Designing a nanobody against holo-[acyl-carrier-protein] synthase

The target is holo-[acyl-carrier-protein] synthase from a Clostridiales bacterium. The site spans helices, a strand and loops, and mixes hydrophobic side chains with charged ones, mostly basic.

Target sequence: MFKGGEQLILGIGLDIIETARVESKIENQRFLDRVYTPSEQKYILARKRNGHSAAGIFAAKEAVAKALGTGFGTVRWTEIEIIQDPKGKPCVNLSGAAQQRLEKMGGKHVLVSITHIKDLAAAQAVIDSEAPKK

Starting nanobody: EVQLVESGGGLVQAGGSLRLSCAASGRTFDIEEMGWFRQAPGKERTFVARINWDLGSTYYADSVKGRFTISRDNAKNTVYLQMNSLKPEDTAIYYCAAKVLIDGQPDRVYWGQGTQVTVSS

Computed backbone of the complex, before any changes:
């Protein structure tokens, strides 16, 4: 959502994943540690439908990675952290190489939206800029 | 140490198909993702496709979407690229890449030596 004439979209990404694929993996701690931060794992494990929550978070991470345009291999999944505000709105916290990539591309905000239906999780991500300084 | 070996490249007429394979071997390692890149003469290496190893989530460059399909066989540590409806602009050296987790070390990306794909009109 654009607020001014100087904001630019630098990247967009979309991902859709079958929740069953993620559900089959969430009992494997090594998988959880590779993909999810401690805070994300705490959130996921607190849900009744924790496989669905994990799938939504993974779809969001994938959407962000695509929007960053990092290509293959330089950003860890845990460097793209999906956190929930008090009203349940997903927000993105970048670290490490992911944060460095955002800065290099001139990005300011990373915005995500997550949608679930029974068998699928989908997420989209948008990265916008701050206007260049004069 | 992880080694990647591509196969399946060659010469094909426009409109034809090829299937590339890339097998990962070496010491104990966990694959996080595998993918394909390509480099035409005089150009930079560019992304083609990738697949998340555990989850099977895929992503394609716009130029190949709908024509190329990436897949994997986890038991064989092998990734495949099915290339259909090939065009002369698909001519390039195709490189396999794997992002690998090794205990006690930073994540590493390994590259294969490449396989030539030539599409004649």

Residues are numbered sequentially along each chain, without an antibody scheme. All structures and effects on binding here are computed estimates, not measurements.

Is binding gained or reduced with Leu55→Lys + Asp107→Glu? Greatly reduced, the prediction says. In the starting binder, Leu55 of CDR2 nestles among target Ile17, Val22, Phe31 and Phe58, while Asp107 of CDR3 forms a salt bridge with target Arg76. The mutant has no reliable pose. Burying a charge in that hydrophobic patch is a plausible cause, though the two substitutions are not separated.

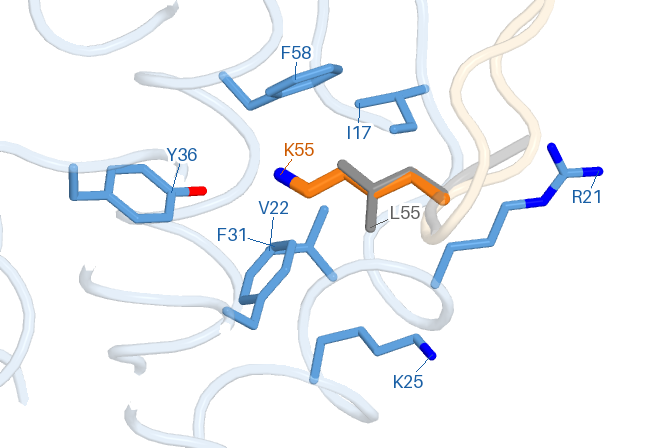
Leu55→Lys laid onto the earlier pose, with the old side chain gray, the new one orange and target residues, including Ile17, Val22, Phe31 and Phe58, blue. In every panel, a dashed line is a polar contact in that particular model; the description keeps to bonds found in a majority of the models.

Which way does Ser57→Tyr shift affinity? Downward; predicted affinity drops. Ser57 in CDR2 hydrogen-bonds to target Asp15. The mutant cannot be placed with confidence, but a bulky ring probably fits poorly where a small hydroxyl reaches the target's strand.

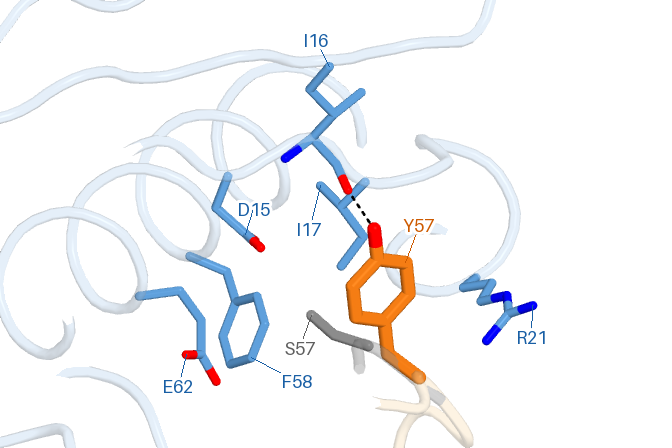
Ser57→Tyr beside target Asp15, Ile17, Arg21, Phe58 and Glu62.

Is Val109→Pro positive, negative or null for affinity? Strongly negative, as modelled. Val109 in CDR3 rests against the target loop at Phe72 and Gly73. No dependable pose emerges with proline, which restricts the backbone and lacks an amide hydrogen, so it may distort this end of CDR3.

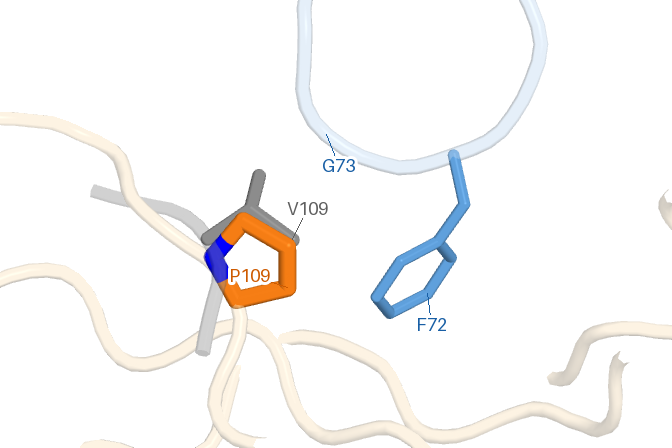
Val109→Pro beside target Phe72 and Gly73.

What does Asp54→Gly do to binding? It is predicted to impair it severely. Asp54 in CDR2 lies against target Phe31 and pairs with target Arg34. The mutant's placement is uncertain, but glycine leaves no side chain for either contact and may loosen the loop carrying binder Leu55.

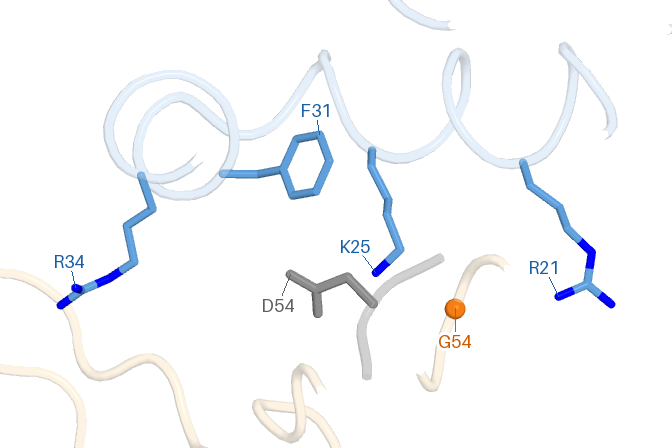
Asp54→Gly with target Arg21, Lys25, Phe31 and Arg34.

Does Arg50→Ile + Thr58→Asp gain or lose binding? It loses a great deal of predicted binding. In CDR2, Arg50 forms a salt bridge with target Glu62 and leans on target Phe72, whereas Thr58 only grazes target Lys66. No convincing complex results. Isoleucine cannot keep the salt bridge, making it the likelier culprit, although the aspartate may contribute.

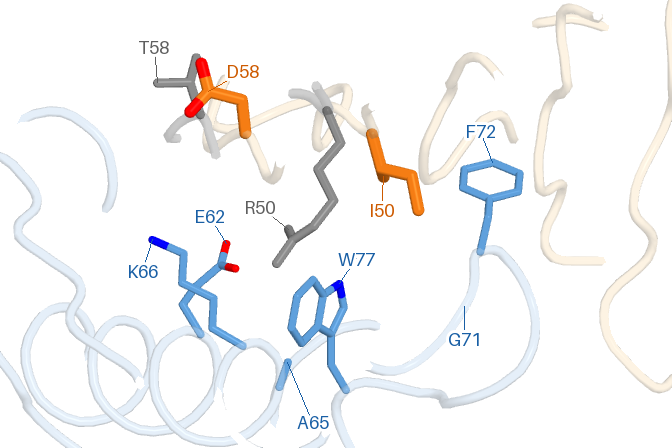
Arg50→Ile + Thr58→Asp near target Glu62, Lys66, Phe72 and Trp77.

In which direction does Leu101→Tyr move affinity? Upward; affinity is expected to rise, and this mutant becomes the running best. Leu101 in CDR3 touches target Arg34, and tyrosine keeps that contact while also reaching target Arg76. An aromatic ring with a polar tip plausibly suits these arginines better.

Elsewhere, binder Asp30 replaces Asp54 as the salt-bridge partner of target Arg34. Binder Arg50 gains a hydrogen bond to the backbone of target Gly71, and binder Ser57 gains one to target Glu62.

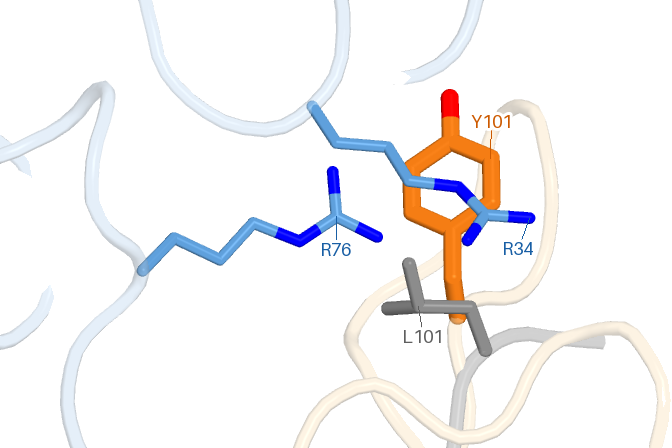
Leu101→Tyr with target Arg34 and Arg76.

How does Gly56→Ala + Lys99→Phe rate for affinity? Heavily negative, by prediction. Gly56 in CDR2 merely brushes target Arg21, but Lys99 in CDR3 lies along target Phe72 and Gly73 and hydrogen-bonds to the backbone of target Val75. The mutant lacks a trustworthy pose. Phenylalanine cannot donate that bond, and alanine might strain the CDR2 turn, so either could be responsible.

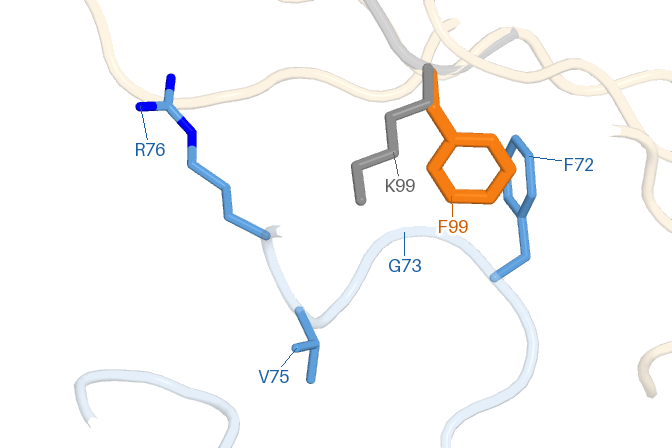
Lys99→Phe laid onto the earlier pose, with target Phe72, Gly73, Val75 and Arg76.

What about Asp54→His and binding? No appreciable effect is predicted, so Asp54 stays. In the running best it sits against target Lys25 and Phe31. Histidine only skims target Lys25 and Arg34, while binder Glu32 picks up a salt bridge to that arginine. The negative charge at 54 seems dispensable in this background, which suggests that glycine's trouble lies in flexibility or lost bulk.

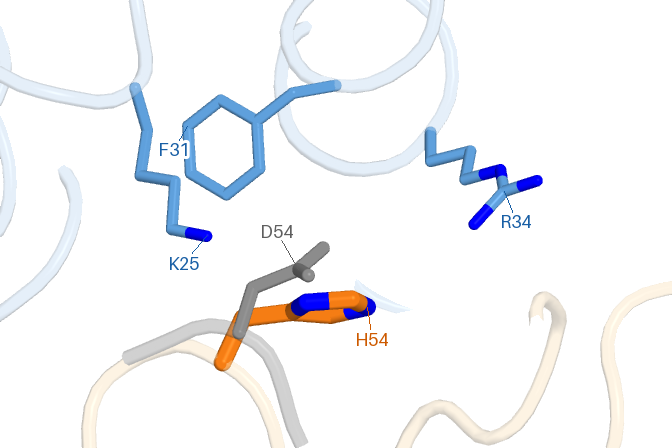
Asp54→His with target Lys25, Phe31 and Arg34.

Is binding gained or reduced with Tyr59→Ile + Lys99→Arg? Reduced, as computed. Tyr59 in CDR2 contacts target Lys66 and Gly71, and isoleucine retains only Lys66. Arg99 still meets target Phe72 but gives up Gly73 and the hydrogen bond to Val75. Binder Arg50 trades its bond to target Gly71 for contact with Trp77, and binder Tyr101 leaves target Arg76. Positive charge alone evidently does not preserve lysine's contacts, though the loss cannot be assigned to one substitution.

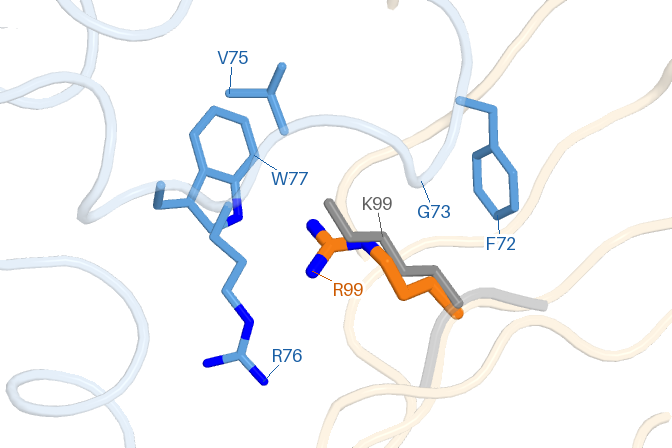
Lys99→Arg with target Phe72, Gly73, Val75, Arg76 and Trp77.

Which way does Ile102→Glu + Asp107→Trp shift affinity? Neither way; predicted affinity is about the same, and neither is kept. In CDR3, the backbone of Ile102 hydrogen-bonds to target Arg76, and Asp107 pairs with the same arginine. Glu102 finds no lasting partner, and Trp107 settles on target Thr74. New hydrogen bonds from binder Glu32 to target Trp77 and binder Ser57 to target Asp15 may compensate, or the Arg76 contacts may matter little.

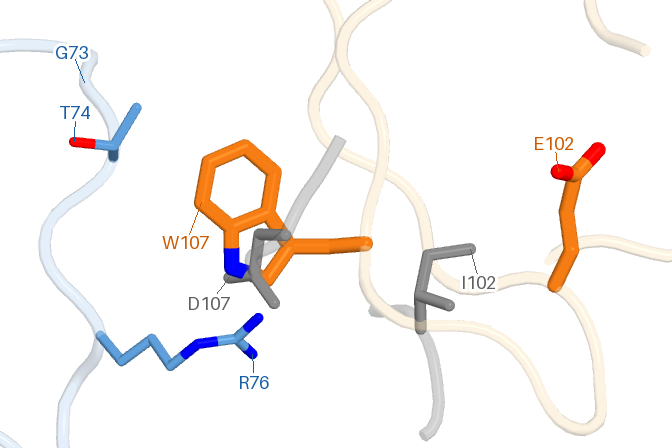
Ile102→Glu + Asp107→Trp with target Gly73, Thr74 and Arg76.

Is Thr58→Ile positive, negative or null for affinity? Null, as modelled, and threonine stays. Either side chain makes only glancing contact with target Lys66, so exchanging a hydroxyl for hydrocarbon here probably changes little at the interface.

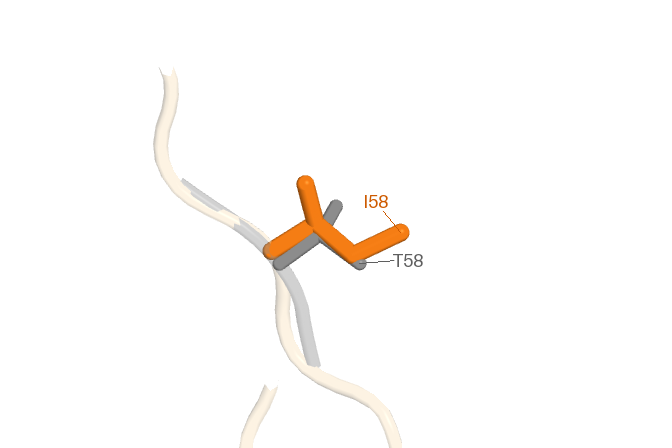
Thr58→Ile, with no target residue near enough to draw.

What does Asp54→Asn + Ser57→Thr do to binding? It is expected to impair it sharply. Asp54 contacts target Lys25 and Phe31, and Ser57 hydrogen-bonds to target Glu62; the mutant yields no reliable arrangement. Since histidine is tolerated at 54 and tyrosine is disfavored at 57, crowding by threonine's extra methyl is a reasonable but unproven explanation.

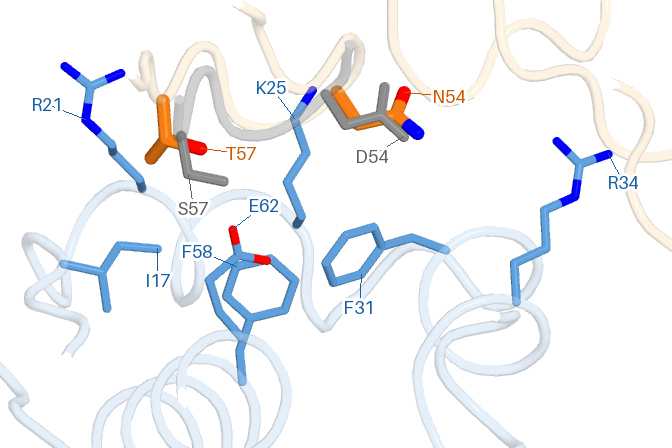
Asp54→Asn + Ser57→Thr near target Lys25, Phe31, Arg34, Phe58 and Glu62.

Does Gly56→Ser gain or lose binding? Neither; predicted binding is essentially unchanged, and glycine stays. Serine, like glycine, just brushes target Arg21. Binder Ser57 gains contact with target Phe58, while binder Ile102 loses its backbone bond to target Arg76. A small side chain apparently fits at 56, which points toward Lys99→Phe as the problem in the earlier pair.

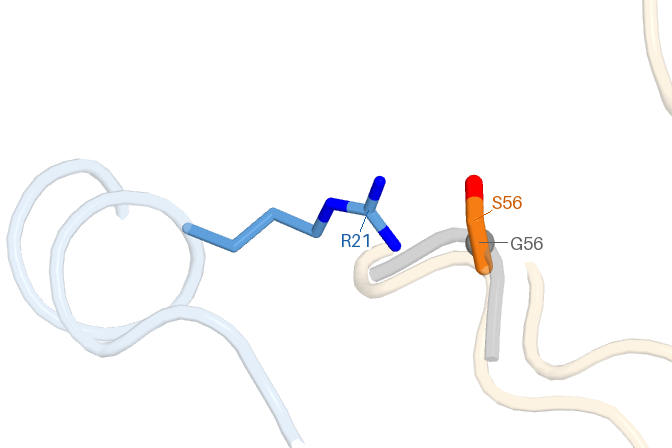
Gly56→Ser beside target Arg21.

In which direction does Glu32→Tyr move affinity? Neither; computed affinity holds about level, so Glu32 remains. This CDR1 glutamate hardly reaches target Arg34, whereas tyrosine lies against both Arg34 and Trp77. Binder Asp54 regains its salt bridge to target Arg34, but binder Ser57 loses its bond to target Glu62. The gains and losses may simply cancel.

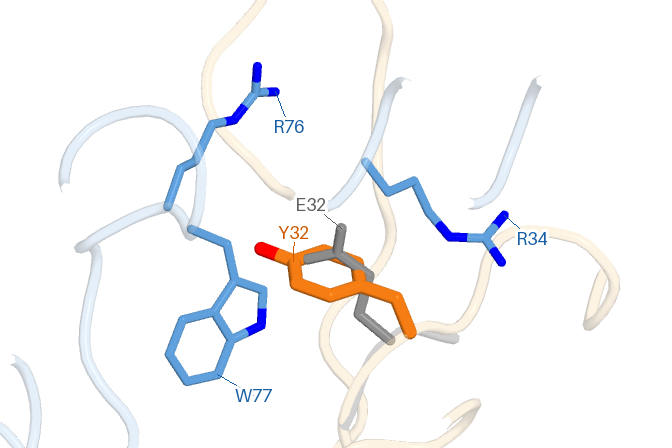
Glu32→Tyr with target Arg34, Arg76 and Trp77.

How does Leu55→Phe + Tyr59→Thr rate for affinity? Strongly positive, by prediction, and both enter the running best. Phe55 keeps leucine's contacts with target Ile17, Val22, Phe31 and Phe58, though not those with Arg21. Its larger ring may fill this partly aromatic patch more fully. Thr59 largely withdraws from target Lys66 and Gly71.

Binder Glu33 moves away from the like-charged target Glu62 and hydrogen-bonds to the backbone of target Gly73. Binder Asn52 now meets target Phe58, and binder Glu32 settles against target Arg34, which loses its salt bridge to binder Asp30. This mutant alone cannot divide the credit between its substitutions.

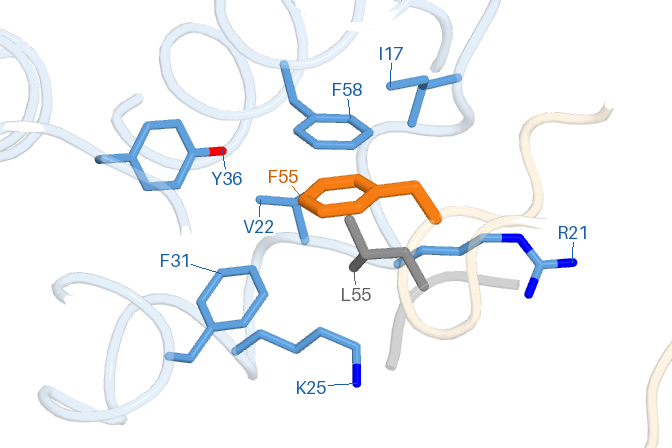
Leu55→Phe among target Ile17, Arg21, Val22, Phe31 and Phe58.

What about Phe55→Leu and binding? It is predicted to impair it, so Phe55 stays. Leucine touches the same hydrophobic residues and recovers the backbone hydrogen bond to target Arg21, but binder Glu32 and Glu33 lose their new contacts with target Arg34 and Gly73. Because Thr59 is unchanged, this isolates a benefit from phenylalanine, probably through better filling of the patch.

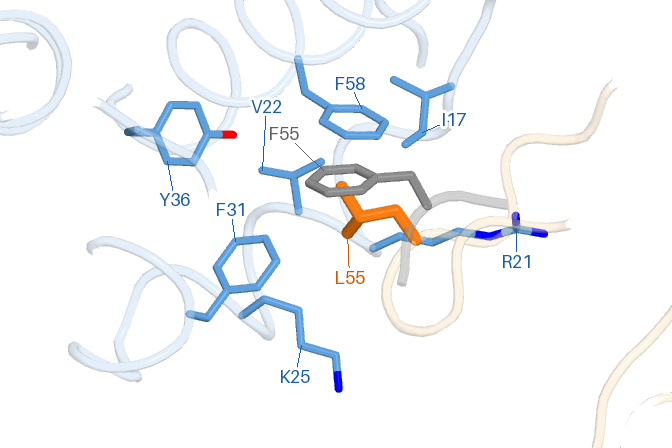
Phe55→Leu among target Ile17, Arg21, Val22, Phe31 and Phe58.

The best design overall carries Leu55→Phe + Tyr59→Thr + Leu101→Tyr. It is predicted to bind far better than the start, with moderate confidence in the modelled interface.

Final nanobody: EVQLVESGGGLVQAGGSLRLSCAASGRTFDIEEMGWFRQAPGKERTFVARINWDFGSTTYADSVKGRFTISRDNAKNTVYLQMNSLKPEDTAIYYCAAKVYIDGQPDRVYWGQGTQVTVSS

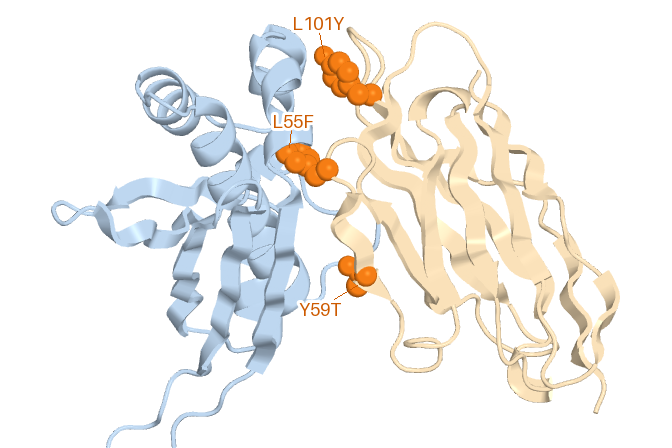
The whole final complex, with the target pale blue, the binder pale orange and the side chains that differ from the start as orange spheres.

The predictions favor a binder that covers two hydrophobic features. The target patch of Ile17, Val22, Phe31 and Phe58 prefers phenylalanine to leucine at binder position 55. Target Phe72 is surrounded by binder Glu33, Phe37, Arg50, Ala97, Lys99 and Val109, with Arg50 also pairing with target Glu62 and Lys99 bonding to the backbone of target Val75. Around these, the favored design has tyrosine at 101 against target Arg30 and Arg34, aspartates at 30, 54 and 103 facing basic residues, and a small serine at 57.

On the binder, the predictions argue against glycine at 54, bulk at 57 and proline at 109. Less certainly, because the evidence comes from paired substitutions, they discourage a charge at 55 and replacing Arg50 or Lys99. Positions 32, 56, 58, 102 and 107 each tolerate at least one substitution, as 54 does histidine, without a predicted gain.